Mutating an antibody Fv against a bacterial NIPSNAP domain-containing protein

The target was a bacterial NIPSNAP domain-containing protein, with this sequence: MDVQFGKLGAALEIIKEWGAEKKKSSGFAKSTGGVVYTGYIGVSAAHIVDEYVFNSLDEFEKALADMAQPQFKPFAERMAQVIIPGTQKWQIFKIIG

The starting antibody Fv had these heavy and light chains: VH: EVKLLESGPGLVQPSQTLSLTCTVSGFSLLLSIVSWVRQPPGKGLEWIAAIQLIGITNYNSALKSRLSINRDTSKSQVFLKMNSLQTEDTAIYFCTRDSLRGEIEYWGPGTMVTVSS VL: DIQMTQSPPSLSASLGDKVTITCQASQDINNELAWYQQKPGKAPRQLIRYDSSRALGTPSRFSGSGSGRDFSFSISNVASEDIASYYCLQDKALKTFGAGTKLEIK

A model of the two together, with the target as the first chain:
Amino acid sequence: MDVQFGKLGAALEIIKEWGAEKKKSSGFAKSTGGVVYTGYIGVSAAHIVDEYVFNSLDEFEKALADMAQPQFKPFAERMAQVIIPGTQKWQIFKIIG
Amino acid sequence: EVKLLESGPGLVQPSQTLSLTCTVSGFSLLLSIVSWVRQPPGKGLEWIAAIQLIGITNYNSALKSRLSINRDTSKSQVFLKMNSLQTEDTAIYFCTRDSLRGEIEYWGPGTMVTVSS
Amino acid sequence: DIQMTQSPPSLSASLGDKVTITCQASQDINNELAWYQQKPGKAPRQLIRYDSSRALGTPSRFSGSGSGRDFSFSISNVASEDIASYYCLQDKALKTFGAGTKLEIK
Repeated sequence: MDVQFGKLGAALEIIKEWGAEKKKSSGFAKSTGGVVYTGYIGVSAAHIVDEYVFNSLDEFEKALADMAQPQFKPFAERMAQVIIPGTQKWQIFKIIG
Repeated sequence: EVKLLESGPGLVQPSQTLSLTCTVSGFSLLLSIVSWVRQPPGKGLEWIAAIQLIGITNYNSALKSRLSINRDTSKSQVFLKMNSLQTEDTAIYFCTRDSLRGEIEYWGPGTMVTVSS
Repeated sequence: DIQMTQSPPSLSASLGDKVTITCQASQDINNELAWYQQKPGKAPRQLIRYDSSRALGTPSRFSGSGSGRDFSFSISNVASEDIASYYCLQDKALKTFGAGTKLEIK
């Protein structure tokens, strides 16, 4: 996802708070999760990646279902104010080895 | 097999609220992105809204103040509401399944909505 | 928002012709562009993804090229079944379609 000009710090703060709630009250607690990247060389510094690792797709699906709980809604709303709309993308990889 | 099917009121009056339902099968709505695209008669395609994983919503900037998209993943349904209808909102409304990269992969057959007195 | 300028708005071609349709983005969209075919009375279907990759089942006479802001779609050896409207779509940000090109066969 790409952040609006001057909003990177605010976006990272929201991601940190959201990640803490995910670990506390959802299936994301089963992840080795919450690694956050920004661009450095060859990638924009305004580009953020939020990465989680799960032991199975089923655990990931359960964690996604938990995001419908009301405590998570304010984070999504705050995030929408700092990102460029429509730049949220999703990728799912299988770890080999 | 992936299927999407739109349902709606057909005919509505100006100033009313449009309510559309997309019923999906053959894939998990929880892991999917679903959009709405409309096409006025004889005119081009216009993307209007999407709902993504974790319930992230996106709206066409010109229509955002009138739109609401929601879903019920347990019923495999996506819902679109559009307030304050005008005759210019007359169109075929399609629901789509988009790839996680954002391109549109599958289209429903569409449902015609006519806004007329 | 990203605007897509598609031209021409309509084309008339003879069987066997090669036709080319263009889309220009208002800003760099890398390769995040797809091409759709819509036959009369039908829902659209994807022909080209990632600006130049054919979707499954797309005949080889359909091709796409370009990058950044300038994109082309070509039909070689135009056939009667190619009567349709064609649209580009960018998905780098909030999705926007080109205005469309109607292809007629003479």

The site spanned helices and loops of the target. Heavy CDR-H1 lay against the helix bearing target F60, E61, L64 and A65, while CDR-H2, CDR-H3 and light CDR-L3 gathered around the loop from target P85 to I92. Residues are numbered sequentially along each chain, not by an antibody scheme, and those not marked heavy or light belong to the target. All structures and binding outcomes here were computed, and none was measured. Each candidate was built on and compared with the incumbent, the best design up to that point.

1. The first candidate combined heavy L30T with light A93S. Heavy L30 had rested on E61, L64 and A65, and light A93 had grazed P85, G86 and T87. The pair was predicted to be deleterious and was dropped. Light S93 hydrogen-bonded to the P85 backbone, but heavy T30 no longer reached A65. The new polar contact may not have repaid the lost nonpolar coverage.

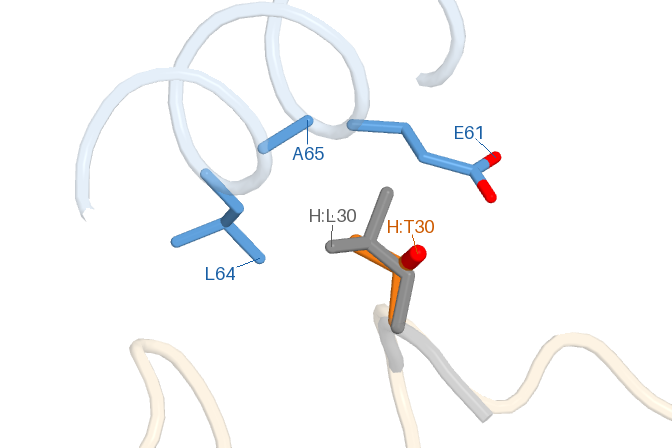
Heavy L30T beside target E61, L64 and A65, with the old side chain gray, the new one orange and target residues blue. Throughout, dashed lines are the polar contacts of just the one model drawn; the discussion ignores those that don't recur across predictions.

2. Heavy I54E came with light K92R. The isoleucine had touched W18, M67 and W90, and the lysine had skimmed G86, T87 and K89. The prediction was beneficial, making this the incumbent. Heavy E54 gave up W18 but formed a salt bridge with K22, and light R92 formed another with D2. Heavy S28 also gained a hydrogen bond to E61. Complementary charges probably helped, though neither mutation was tested alone.

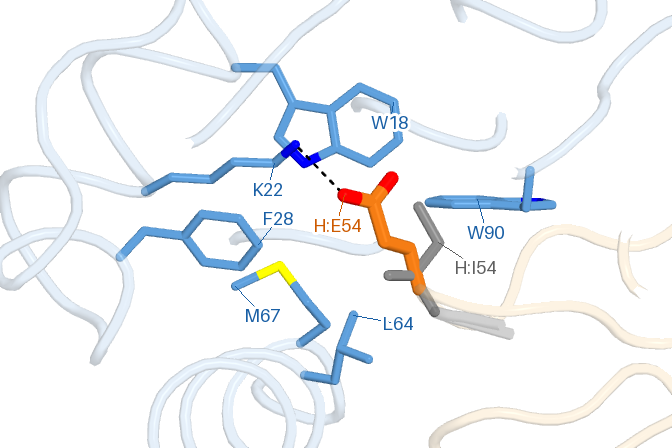
Heavy I54E among target W18, K22, M67 and W90.

3. Heavy L31I and L53H replaced leucines that had contacted L57, F60 and E61, and F60, L64 and W90, respectively. This candidate was predicted to be deleterious and was set aside. The antibody settled in a different position, with heavy I31 off L57 and F60, and heavy H53 keeping only L64. Hydrogen bonds to E61 and W90 vanished too. Leucine's shape may have suited this nonpolar surface better.

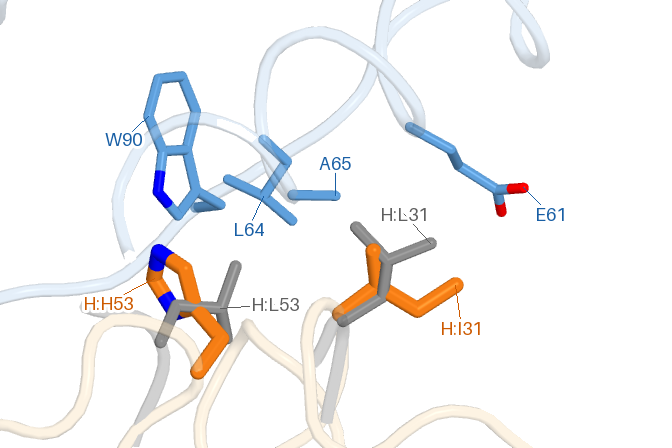
Heavy L31I and L53H near target E61, L64, A65 and W90, with the old binder overlaid on the new pose.

4. Next came heavy S28L and I33L. The serine had hydrogen-bonded to E61, while the isoleucine had only brushed W90. A deleterious prediction left the incumbent in place. Heavy L28 scarcely met E61, and heavy L33 made no lasting contact. Removing a hydroxyl that could bond to the carboxylate was a plausible cost.

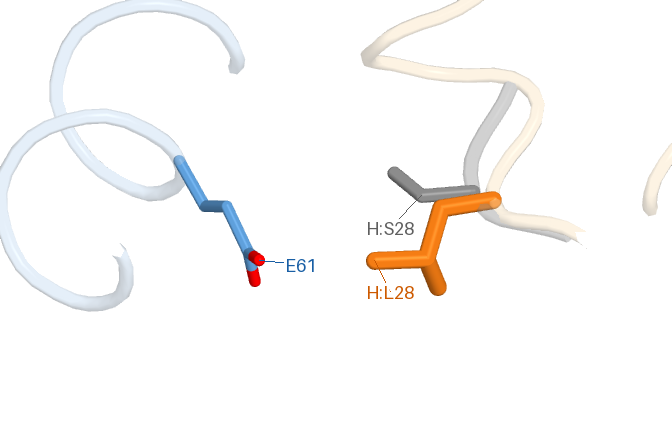
Heavy S28L beside target E61.

5. Heavy L30N and L31Y altered neighbors that together had covered L57, F60, E61, L64 and A65. The mutations were predicted to be deleterious and were discarded. Heavy N30 retained just A65 and heavy Y31 just E61, while heavy L53 slipped off F60 and L64. Uncovering this hydrophobic patch likely outweighed a new salt bridge between light E32 and K89.

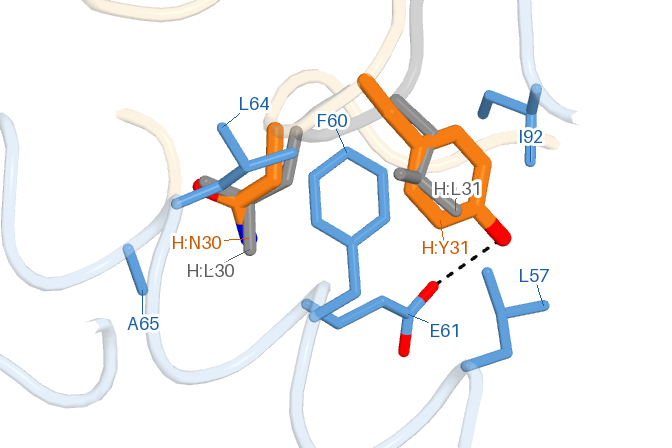
Heavy L30N and L31Y against target L57, F60, E61, L64 and A65.

6. Heavy G55Y and T57E changed CDR-H2 positions that had no consistent contact with the target. Predicted to be beneficial, both were carried forward. Heavy Y55 lay against M67 and A68, and heavy E57 came just within reach of K73, although heavy R101 lost its hydrogen bond to K89. The ring probably covered unused helix surface, and the acid may have benefited from the nearby lysine.

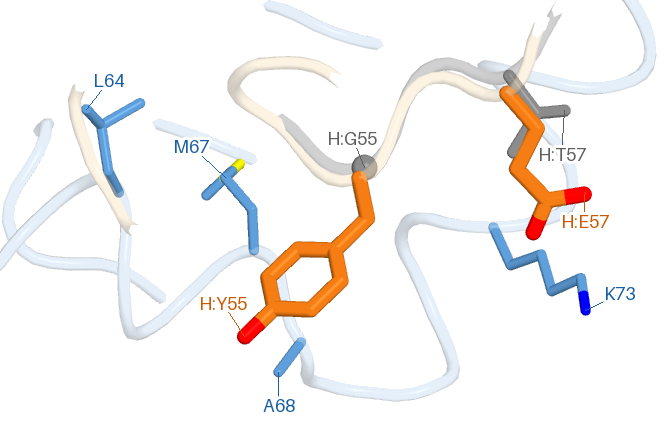
Heavy G55Y and T57E near target M67, A68 and K73.

7. This candidate carried heavy Q52D and I56F. The glutamine had hydrogen-bonded to W90, and the isoleucine had leaned on Q88. The pair was predicted to be beneficial and joined the incumbent. Heavy D52 kept the W90 bond, while heavy F56 spread across A76, M79, A80, I83 and Q88. Heavy N58 bonded to the G86 backbone, and heavy R101 regained K89. Burial of the phenyl ring was a likely contributor, though the aspartate may have shared the credit.

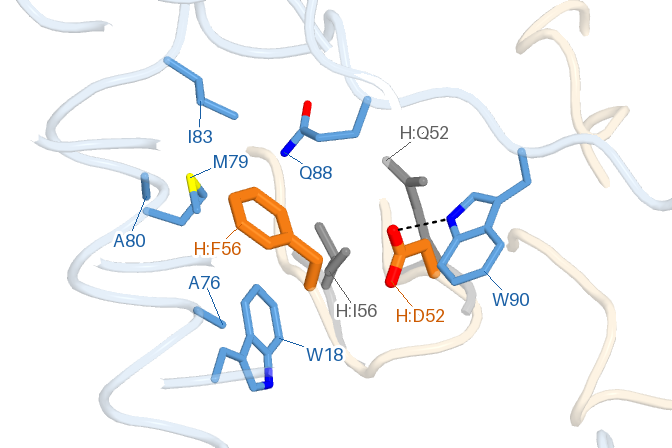
Heavy Q52D and I56F with target A76, M79, A80, I83, Q88 and W90.

8. Heavy D52Q and E54M replaced the acids that had engaged W90 and K22. The predicted effect was deleterious, so both acids stayed. Heavy Q52 still bonded to W90, and heavy M54 touched W18, K22, F28, L64, M67 and W90. However, the salt bridge was gone, heavy F56 left A80 and I83, and heavy N58 released G86. Broader nonpolar contact apparently could not replace these interactions.

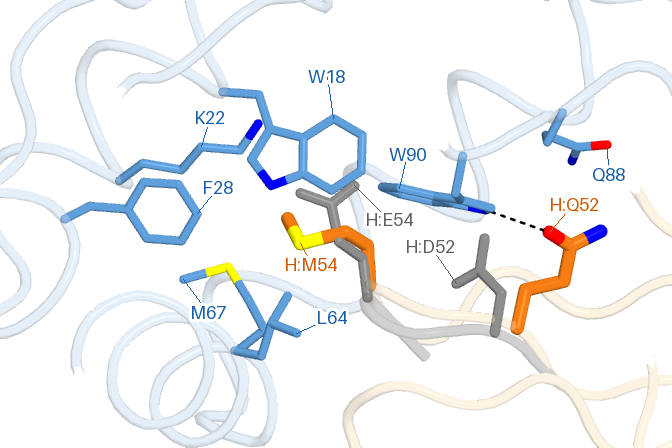
Heavy D52Q and E54M among target W18, K22, F28, M67 and W90.

9. Heavy I33Y was paired with heavy E54L. The isoleucine had sat at the edge of W90, and the glutamate had touched W90 while pairing with K22. This combination was predicted to be deleterious and was not kept. Heavy Y33 bonded to the Q88 backbone, and heavy L54 contacted W18, M67 and W90. Losing the charge partner for K22 was again a likely cause.

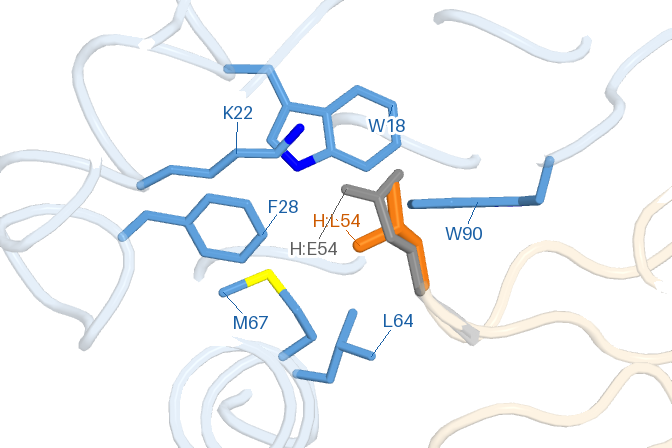
Heavy E54L among target W18, K22, M67 and W90.

10. In heavy L53F and F56M, the outgoing leucine had touched L64 and W90, and the outgoing phenylalanine A76, M79, A80, I83 and Q88. The prediction was deleterious, and the incumbent stood. Heavy F53 reached no new partner, heavy M56 lost I83 and Q88, and the heavy S28 bond to E61 disappeared. A slender methionine perhaps filled the space less well than a ring.

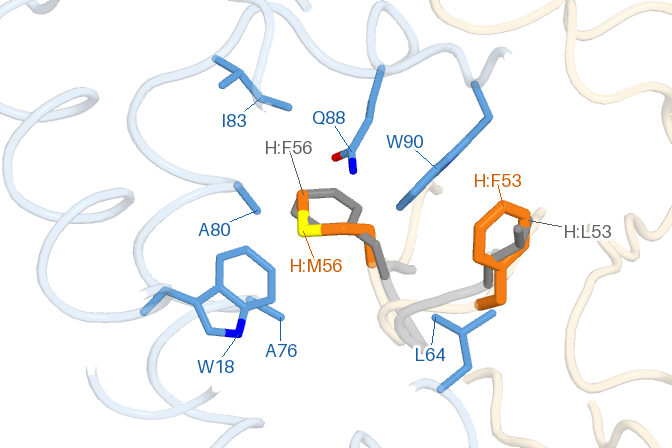
Heavy L53F and F56M with target L64, A76, A80, I83, Q88 and W90.

11. Heavy L53K and E54A exchanged the leucine against L64 and W90 and the glutamate paired with K22. They were predicted to be strongly deleterious and were rejected. Heavy K53 kept the leucine's partners, but heavy A54 touched only W90. Placing a positive charge against nonpolar residues while removing the salt bridge could explain the size of the drop.

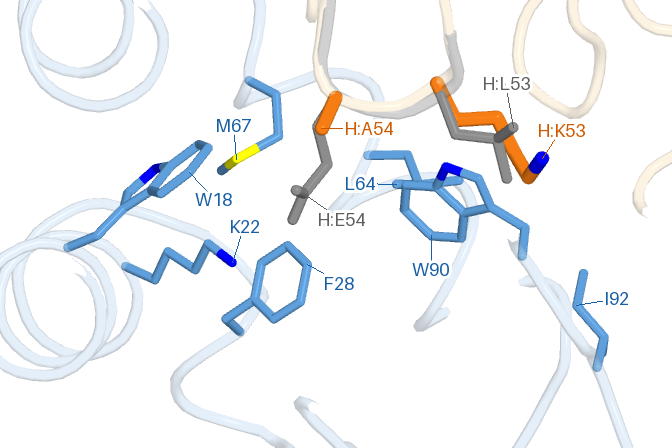
Heavy L53K and E54A near target K22, L64 and W90.

12. Heavy L30A accompanied heavy G102N. The leucine had covered E61, L64 and A65, and the glycine had only approached K89. The result was predicted to be neutral, leaving the incumbent unchanged. Heavy A30 merely grazed L64, but heavy N102 bonded to the Q88 backbone and light E32 paired with K89. Gains may have offset losses, or heavy position 30 may have mattered less than its contacts suggested.

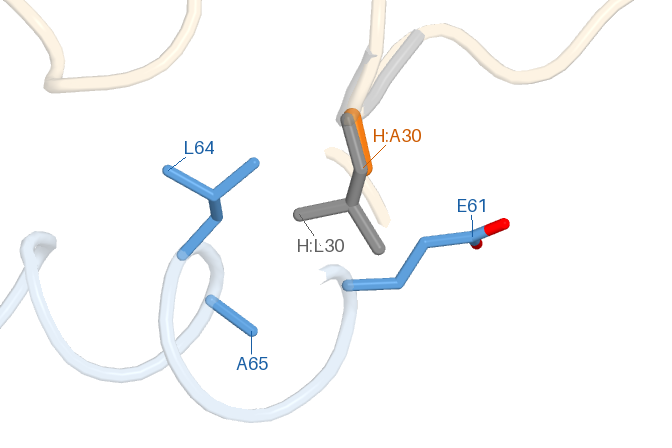
Heavy L30A beside target E61, L64 and A65.

13. Heavy N58Q and light A93T flanked the target loop, where the asparagine had bonded to the G86 backbone and the alanine had skimmed P85 to T87. Predicted to be deleterious, the pair went no further. Light T93 met I84 and T87, but heavy Q58 touched G86 without bonding, and light L94 lost its backbone bond to P85. The larger side chains probably disturbed the loop's hydrogen-bond geometry.

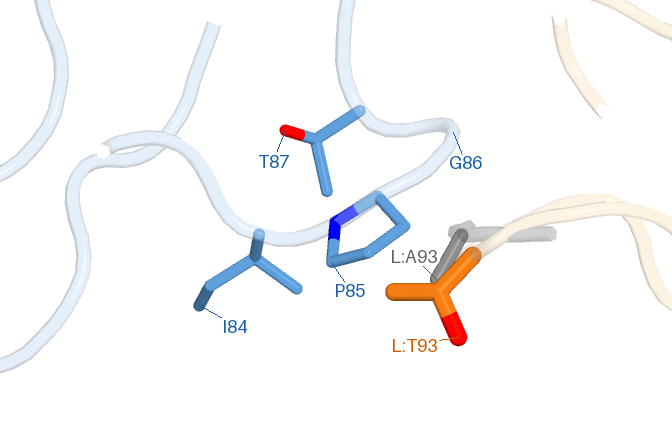
Light A93T beside target I84, P85, G86 and T87.

14. Heavy D52S and N58G shortened residues that had hydrogen-bonded to W90 and the G86 backbone. The predicted effect was strongly deleterious, and neither was retained. Heavy S52 touched W90 without bonding, heavy G58 had no stable contact, and heavy F56 lost A80. CDR-H2 had presumably lost its polar anchors on the target loop.

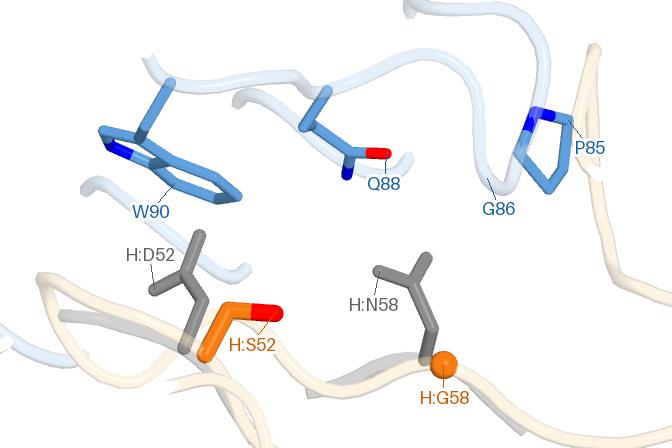
Heavy D52S and N58G near target G86, Q88 and W90.

15. Heavy L31I was tried with heavy L100Y. Heavy L31 had contacted L57, F60 and E61, while heavy L100 had lain on W90 and I92, with a backbone bond to W90. The candidate was predicted to be deleterious and was dropped. Heavy Y100 preserved its predecessor's contacts, but heavy I31 kept only E61, and heavy S28 lost its bond. As in candidate 3, isoleucine's earlier branching may have kept it from L57 and F60.

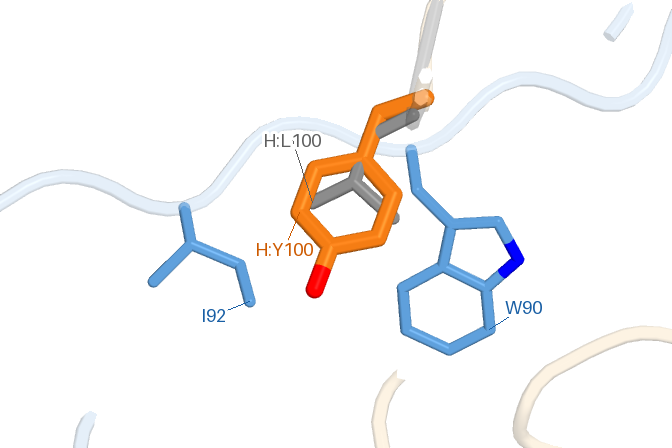
Heavy L100Y against target W90 and I92.

The best design was candidate 7, carrying heavy Q52D, I54E, G55Y, I56F and T57E, plus light K92R: VH: EVKLLESGPGLVQPSQTLSLTCTVSGFSLLLSIVSWVRQPPGKGLEWIAAIDLEYFENYNSALKSRLSINRDTSKSQVFLKMNSLQTEDTAIYFCTRDSLRGEIEYWGPGTMVTVSS VL: DIQMTQSPPSLSASLGDKVTITCQASQDINNELAWYQQKPGKAPRQLIRYDSSRALGTPSRFSGSGSGRDFSFSISNVASEDIASYYCLQDRALKTFGAGTKLEIK

It was predicted to be far better than the start, with a confidently modelled interface in which heavy E57 formed a salt bridge with K73.

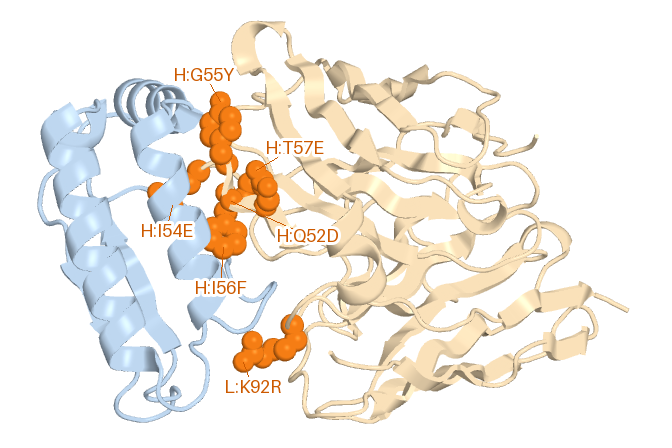
The final complex, with the target pale blue, the binder pale orange and side chains that differ from the start shown as orange spheres.

The predictions favored a nonpolar core supported by matched charges, although paired mutations left individual contributions uncertain. Leucines at heavy 31, 53 and 100 covered L57, F60, L64, W90 and I92. Aromatic rings at heavy 55 and 56 covered M67 and A68, and the patch from A76 to I83. Glutamates at heavy 54 and 57 met K22 and K73, and arginine at light 92 met D2. Short polar side chains at heavy 28, 52 and 58 bonded to E61, W90 and G86, while backbone bonds held P85, K89 and W90.

The predictions disfavored trading the heavy 54 glutamate for a nonpolar residue, replacing the leucines at heavy 31 and 53, enlarging light 93, or altering the hydrogen-bonding side chains. Added contacts generally did not pay when established polar interactions were lost.